User: A tryptophan closes the target's chain, at the edge of a site made largely of strands. The target is an archaeal FAD-binding FR-type domain-containing protein, and the binder is a 68-residue minibinder.

Target: MLMNKPFTVIKIIQETSNVRTLQFKLNEPLEFKPGQFIMIGKDLNIKGETKKIKRAFSISSQPSDKDYVEITVKKEDKGLFTPVIFEQKENDSLEVSGPFGQFIYKDNLLNDYENIFLIAGGTGIAPLRSMYNHILTNKIKLNISLLYSTKTPEQIIYRKELETLKEAHENFKPTVTITKPEESKEPWDKKKGRISKDLINENLNNLEKTVFFICGPPEMVESTVTFLKELNATNEQIKVEKW

Starting binder: MSLDEQEGNVFLKNAGEPDELVIYAELKDFEAARKFAERFLRRNPGYELKSKARQEGEVVKVFLRKKR

Here is the predicted structure of the unmutated complex.
């Protein structure tokens, strides 16, 4: 467990127009499980006082990446903290605390499940990326379905990586659904619309052997849980994180 | 009305299960975490404490769940 330790930004990746991945050099060991988050902290001057402000960000890298840890951040222009994150440059330092979180992939899932079904909205894909890369890198015997909802094709986070992994791994099956194709200049001839019971069912194989991890906006998470229960998934099969 | 509520350095998150939440704080902010939990429970009478607060090193966790 780390508390308020300075980590250096060593790489910044522009994922979309308003989403970035920050890669921090690991100066100290950070033992985490896929799905966990860290608190990123910085001293800010608020109303004439210096205050330490911290915000939670899912770890988007996998535990096997021993030299760095990554977070993926959407800029909220009216937010207190994410604009500060977007001002960071390589060799800048931010404070890191963690890991935290109960939204966790555990290897003992293999005792009960053959399939892991990852359901993401927007930046909710970040902790799920930690999970699917962990599974694929370590050749864990799970079939991975990913159902990823975002507004436009331009907003698909990790798009090239997802395409590469789909081609490289028979056990990784990502599906992206676009909810506002009319707002895009890129034509989209694949899945459209919000996460639905039908879309889940189309990508579902053997419900009883499937565990579900859902991360995204509260409304999307809540409706997805409702759909899964209507499909007869048990509470034990359903893990959630709302952002 | 976000589940991602925060007051200073006390913050609320999902606990990984659909009906569970956790409040995190540094140990030095334990009283603030207790007050945060009390206010949350008054605003959200469908929730209750799941257990006594748990300390893990310099971090305190307060677990909440929906009433059955």
């Amino acid at each position: 467990m780390l508390m308020n330790k300075p980590f250096t930004v060593i790489k910044i990746i522009q994922e979309t127009s308003n989403v970035r991945t920050l890669q921090f050099k690991l100066n100290e060991p950070l033992e985490f499980k896929p799905g966990q988050f860290i608190m990123i902290g910085k001293d800010l001057n608020i109303k004439g006082e210096t205050k330490k402000i911290k915000r939670a960000f899912s770890i988007s890298s996998q535990p096997s990446d021993k030299d760095y840890v990554e977070i993926t951040v959407k800029k909220e222009d009216k937010g207190l903290f994410t604009p500060v994150i977007f001002e960071q440059k390589e060799n800048d330092s931010l404070e890191v605390s963690g890991p935290f979180g109960q939204f966790i992939y555990k290897d003992n899932l293999l005792n009960d499940y053959e399939n892991i079904f990852l359901i993401a909205g927007g930046t909710g894909i970040a902790p799920l990326r930690s999970m699917y890369n962990h599974i694929l890198t370590n050749k864990i015997k799970l079939n991975i379905s990913l159902l990823y909802s975002t507004k436009t094709p331009e907003q698909i986070i990790y798009r090239k990586e997802l395409e590469t992994l789909k081609e490289a791994h028979e056990n990784f099956k990502p599906t992206v659904t676009i909810t506002k194709p009319e707002e895009s200049k890129e034509p989209w001839d694949k899945k459209k619309g919000r996460i639905s019971k039908d879309l889940i069912n189309e990508n579902l194989n053997n419900l009883e052997k499937t565990v579900f991890f859902i991360c995204g906006p509260p409304e999307m998470v809540e409706s997805t849980v409702t759909f899964l229960k209507e499909l007869n998934a048990t509470n034990e099969q359903i893990k959630v994180e709302k952002w | 009305m976000s589940l991602d509520e925060q007051e200073g350095n006390v913050f609320l998150k999902n606990a990984g299960e659909p009906d569970e939440l956790v409040i995190y704080a540094e140990l030095k902010d334990f009283e603030a975490a207790r007050k945060f939990a009390e206010r949350f429970l008054r605003r959200n009478p469908g929730y209750e404490l799941k257990s006594k607060a748990r300390q893990e090193g310099e971090v305190v966790k307060v677990f909440l769940r929906k009433k059955r």

How does the binder sit?

Model: Every structure and effect here is a computer prediction, unconfirmed by experiment. The binder's strands meet target Phe37, Met39 and Phe100, while a loop follows the target strand leading to that tryptophan, Trp243. Each step mutates the incumbent, the best binder so far.

User: What do F11Y and V59L do?

Model: Together they are expected to reduce affinity. Binder Phe11, on the second strand, rests against target Phe37 and Met39, and Val59, on the sixth, against target Phe100. The variant has no reliable placement. An added hydroxyl or a longer branch might disturb these nonpolar contacts, but their effects cannot be separated.

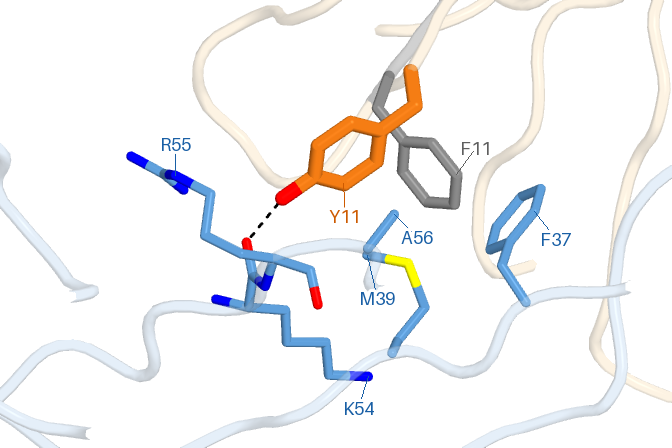
F11Y near target Phe37 and Met39, with the old side chain gray, the new one orange and target residues blue. These views use one predicted model apiece and draw its polar contacts as dashes; the description keeps to bonds found in a majority of the models.

User: What about G16Y with Y24F?

Model: A large reduction in affinity is expected. Binder Gly16, in a loop, hydrogen-bonds backbone to backbone with target Val240. Tyr24, on the third strand, lies against target Phe37 and Phe100 and hydrogen-bonds to the Gly101 backbone. The variant's position is uncertain. Crowding the loop or removing the hydroxyl could be responsible.

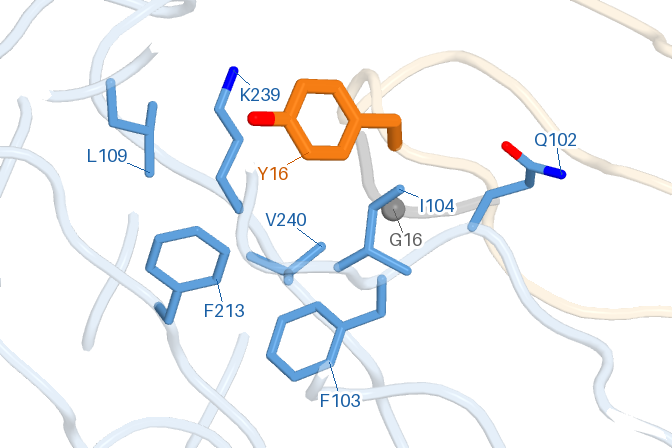
G16Y beside target Gln102, Phe103 and Val240.

User: And F11K alone?

Model: It is expected to reduce affinity sharply. No dependable binding geometry emerges, but lysine puts a charge where a ring met target Phe37 and Met39. That patch probably needs a hydrophobic partner.

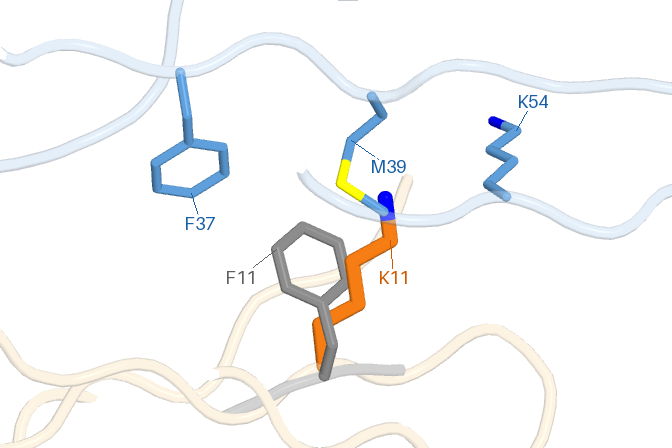
F11K laid onto the earlier pose, near target Phe37 and Met39.

User: How do G16E and E26D fare?

Model: The pair is expected to reduce affinity greatly. Binder Glu26, on the third strand, touches target Met3 and forms a salt bridge with target Lys54. Aspartate keeps the charge but may fall short, while glutamate at 16 could disrupt the backbone pairing. With no trustworthy pose, both remain guesses.

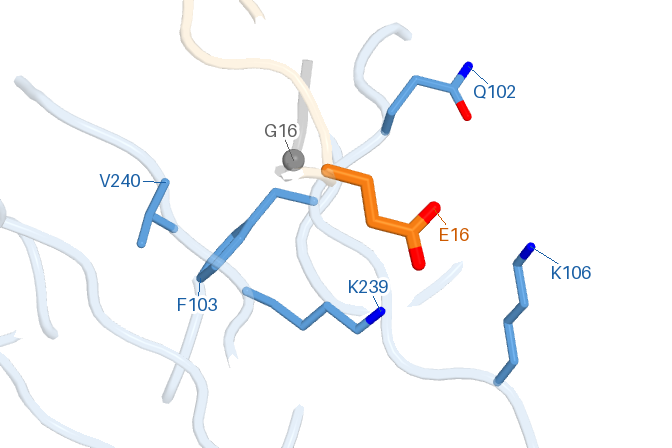
G16E near target Gln102, Lys239 and Val240.

User: Suppose F11K comes with E58W?

Model: Expected affinity is greatly reduced, and the binder finds no clear placement. Its loop residue Glu58 has no lasting target contact beforehand. F11K alone does comparable harm, so this shows only that tryptophan offers no rescue.

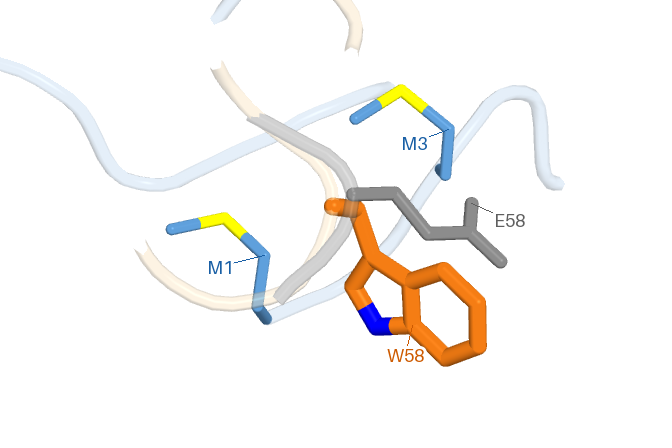
E58W laid onto the earlier pose, near target Met1 and Met3.

User: What happens with N14T and P18I?

Model: They are expected to enhance affinity, and both enter the incumbent. Binder Pro18, in the loop, touches target Ile238 and Val240; isoleucine keeps those and also reaches Val225 and Asn235. On the second strand, Thr14 stays against target Lys242 but loses asparagine's hydrogen bond to that backbone and its contact with Glu241. Fuller hydrophobic packing at 18 is a plausible cause, though neither mutation is isolated.

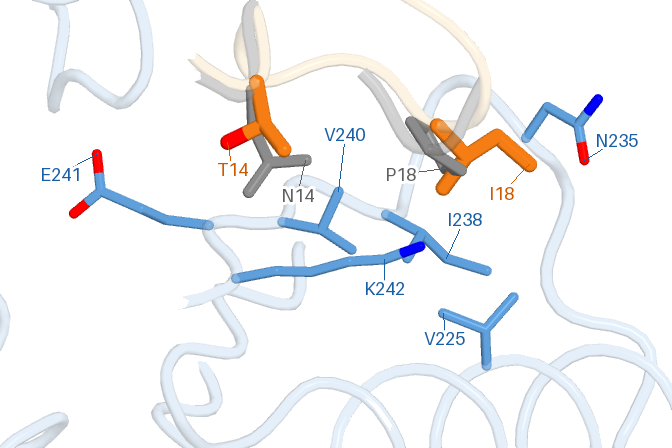
P18I and N14T along target Val225, Ile238, Val240 and Lys242.

User: What does V59T do?

Model: It is expected to reduce affinity severely, leaving the binding mode unresolved. Binder Val59 now lies against target Met1 and Phe100. Threonine has nearly the same shape but swaps a methyl for a hydroxyl, suggesting that this spot needs nonpolar surface.

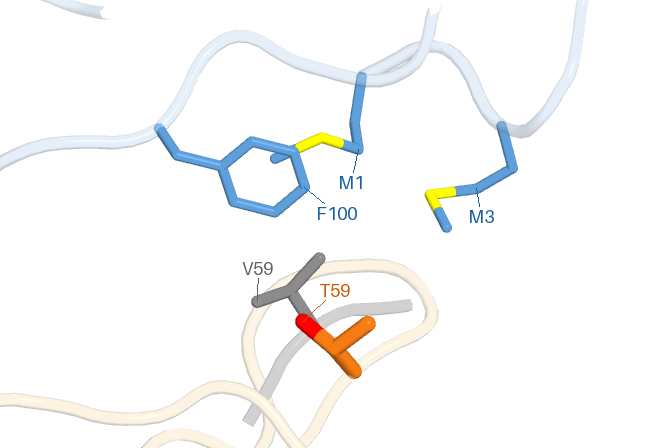
V59T laid onto the earlier pose, near target Met1 and Phe100.

User: And I18L?

Model: Affinity is expected to stay about the same, so the incumbent keeps isoleucine. Leucine meets the same target residues, Val225, Asn235, Ile238 and Val240. This patch apparently accepts either branching pattern.

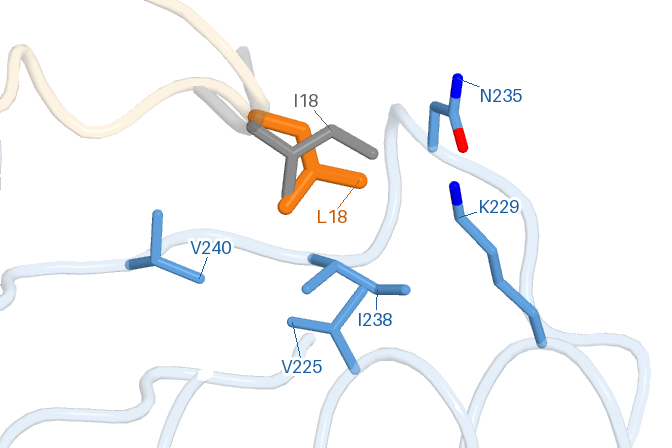
I18L among target Val225, Asn235, Ile238 and Val240.

User: What about K13E with G16V?

Model: A steep reduction in affinity is expected, with no credible docking arrangement. Binder Lys13, on the second strand, lies against target Phe37. Glutamate shortens that side chain and reverses its charge, while valine adds bulk where Gly16 pairs with target Val240. Either could matter.

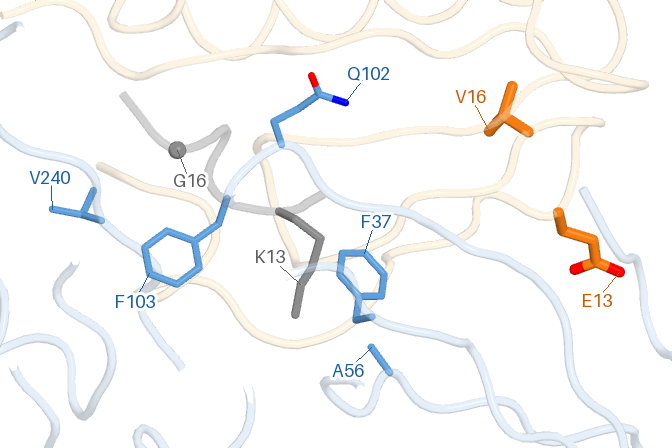
K13E and G16V laid onto the earlier pose, near target Phe37, Phe103 and Val240.

User: How about A15I and Y24H?

Model: These are expected to reduce affinity heavily. Binder Ala15, in the loop, only grazes target Gln102, and isoleucine may not fit there. Histidine is shorter and more polar than Tyr24, so it may serve target Phe37, Phe100 and Gly101 less well. The pose is too uncertain to tell.

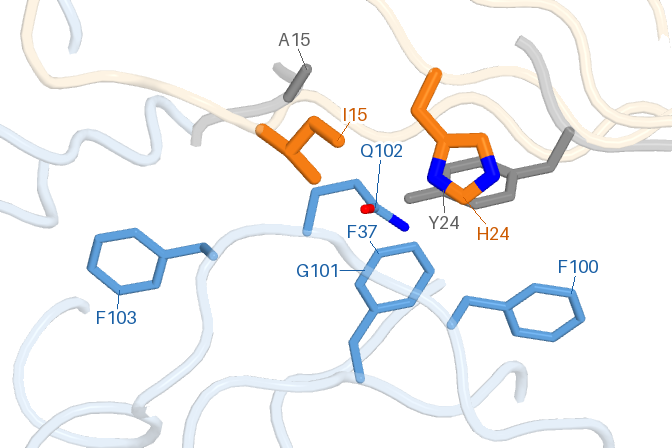
Y24H and A15I laid onto the earlier pose, near target Phe100, Gly101 and Gln102.

User: What comes of D4L, E17K and R54K?

Model: The trio is expected to enhance affinity and joins the incumbent. On the binder's first strand, Asp4 brushes target Lys242 and Trp243, whereas Leu4 makes no regular contact. In the loop, Lys17 gives up glutamate's salt bridge with target Lys239 and only skims Ile238 and Val240. Binder position 54, on the fifth strand, stays clear of the target.

These contacts do not explain the gain, which may be indirect: binder Leu3 picks up target Met39 and Ala56, and Lys13 forms a salt bridge with target Glu241. No single mutation can take the credit.

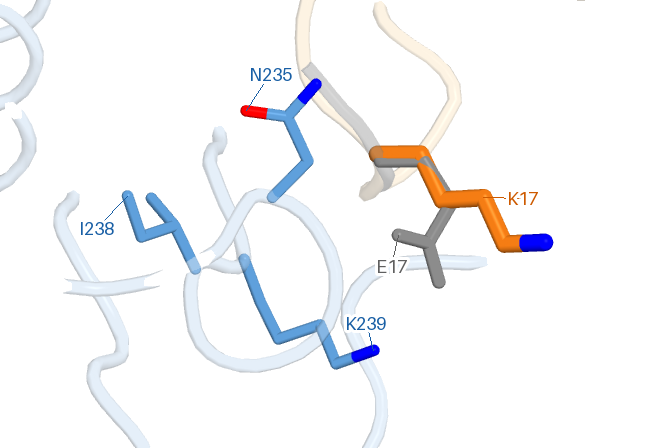
E17K near target Asn235, Ile238 and Lys239.

User: What does L27N do?

Model: It is expected to enhance affinity and is carried forward. Neither side chain at this binder loop position engages the target. Elsewhere, binder Gln6 recovers its starting hydrogen bonds to target Arg55 and the Lys54 backbone, and Glu26 recovers its salt bridge, while Thr14 loses a hydrogen bond to target Glu241. Asparagine may help the loop position neighboring Glu26.

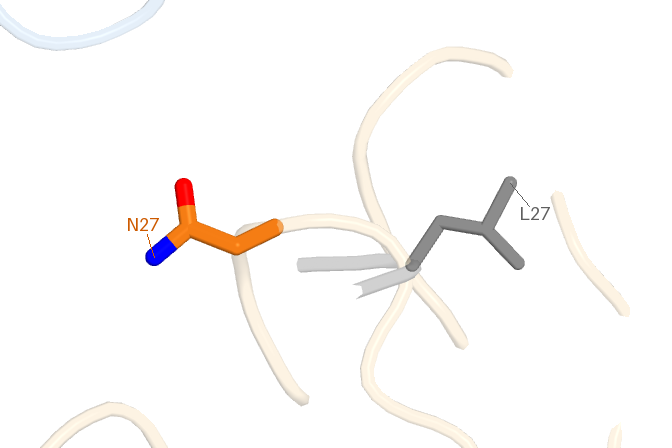
L27N with the old binder laid onto the new pose and no target residue close enough to draw.

User: And Y24W with E26R?

Model: Together they are expected to reduce affinity substantially. Binder Trp24 touches target Phe100, Gly101 and Gln102 but lacks the hydrogen bonds tyrosine now makes to the latter two. Arg26 still meets target Met3 but sets a positive charge beside target Lys54. Binder Phe11 also loses target Met39. Lost hydrogen bonds and repulsion may both contribute.

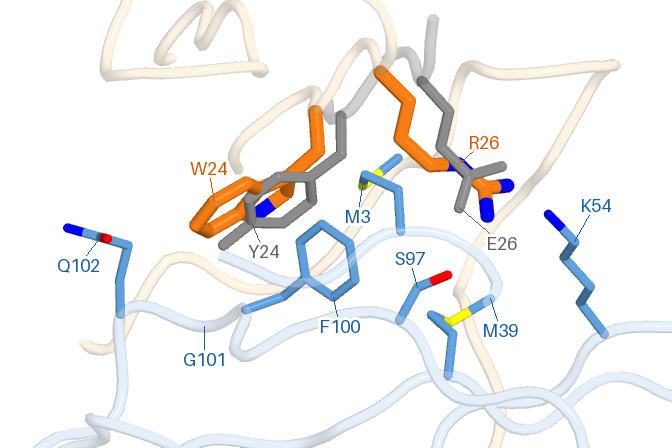
E26R and Y24W near target Met3, Lys54, Phe100 and Gln102.

User: What about S2R and Q6Y?

Model: Reduced affinity is expected. Binder Ser2, in the opening loop, sits against target Trp243, which arginine scarcely reaches. On the first strand, Tyr6 keeps glutamine's hydrogen bond to target Arg55 but not the one to the Lys54 backbone. Both larger residues seem to fit less closely, though their shares are unknown.

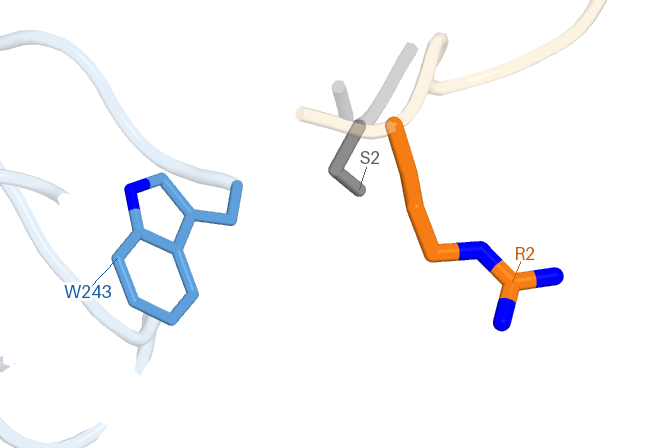
S2R beside target Trp243.

User: How do A15E, Y24W and E26P fare?

Model: They are expected to reduce affinity. The binder shifts, and its Glu15 meets target Gly101 and Gln102, hydrogen-bonding to the latter's backbone. Trp24 covers target Phe37, Met39, Phe100 and Gly101 without tyrosine's hydrogen bonds. Pro26 touches target Met39 and Lys54 but cannot form a salt bridge. Binder Leu3 trades target Met39 and Ala56 for Trp243. The new packing apparently fails to repay these losses.

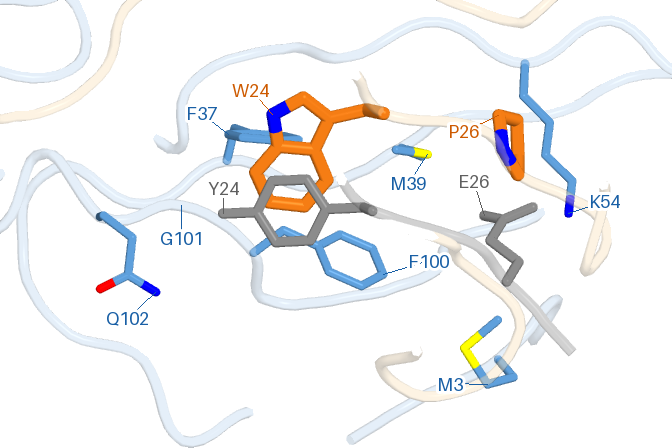
Y24W and E26P near target Phe37, Met39, Lys54 and Phe100.

User: And A15G?

Model: It is expected to leave affinity essentially unchanged, and the incumbent keeps alanine. Both binder residues make only glancing contact with target Gln102, so the methyl probably contributes little.

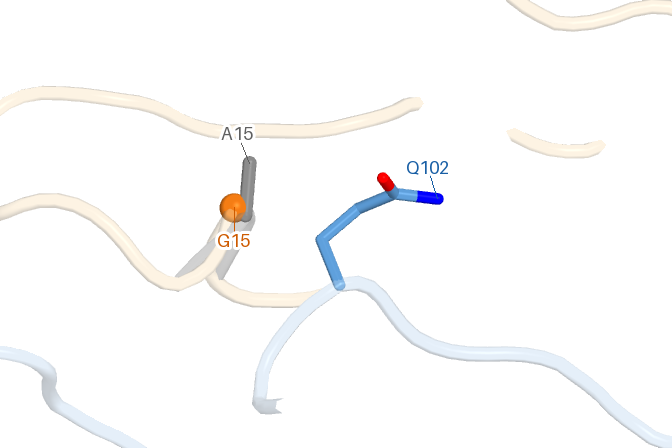
A15G beside target Gln102.

User: What about A15W?

Model: A large reduction in affinity is expected. Tryptophan presses against target Gln102, but binder Tyr24 loses its hydrogen bond to that residue and Phe63 its contact with it. Binder Ser2 also leaves target Trp243. The bulky ring seems to displace more useful contacts than it adds.

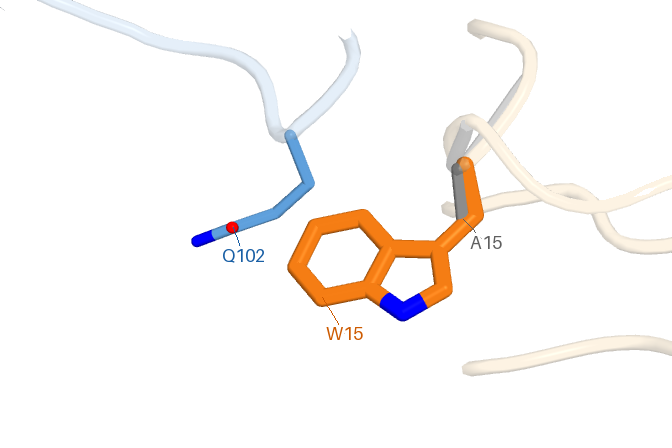
A15W beside target Gln102.

User: What does E26K do?

Model: It is expected to reduce affinity. Binder Lys26 keeps target Met3 and gains a hydrogen bond to Ser97, but the salt bridge with target Lys54 becomes a meeting of like charges. Binder Gln6 also loses its hydrogen bond to target Arg55. As with arginine, repulsion is a likely contributor.

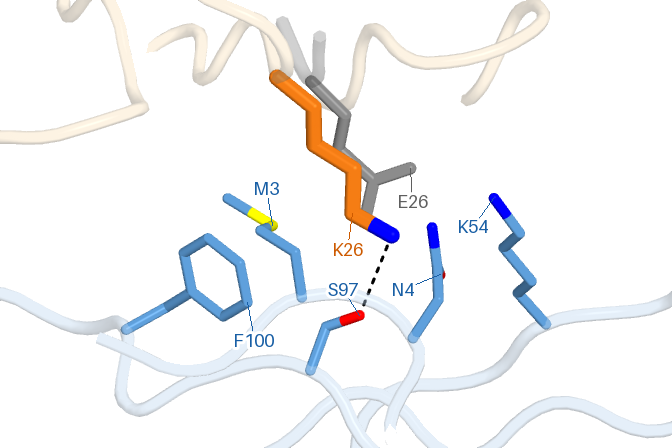
E26K near target Met3, Lys54 and Ser97.

User: Which design is best overall?

Model: The incumbent carrying D4L, N14T, E17K, P18I, L27N and R54K. Its interface is confidently modelled, and it is expected to bind far more strongly than the start.

Final binder: MSLLEQEGNVFLKTAGKIDELVIYAENKDFEAARKFAERFLRRNPGYELKSKAKQEGEVVKVFLRKKR

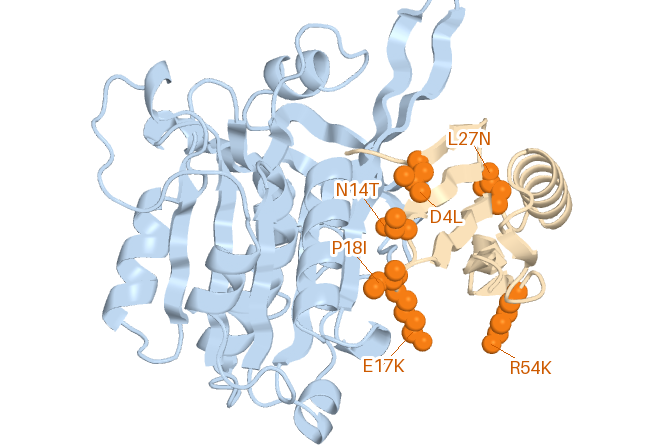
The final complex, with the target pale blue, the binder pale orange and side chains that differ from the start as orange spheres.

User: What does this target want from a binder?

Model: The predictions favor nonpolar side chains at three binder positions: phenylalanine at 11 against target Phe37, Met39 and Phe100, valine at 59 against target Met1 and Phe100, and isoleucine or leucine at 18 near target Val225 and Ile238.

Around these, they favor binder Glu26 opposite target Lys54, Tyr24 hydrogen-bonding to target Gly101 and Gln102, Gly16 pairing with target Val240, Gln6 reaching target Lys54 and Arg55, and Lys13 beside target Glu241. The case for the last four is less direct, since they change only alongside other mutations. Asn27 appears to help from outside the interface.

They disfavor a charge at binder position 11, a hydroxyl at 59 and a positive charge at 26. Position 15 is best kept small, leaving target Gln102 available to binder Tyr24 and Phe63.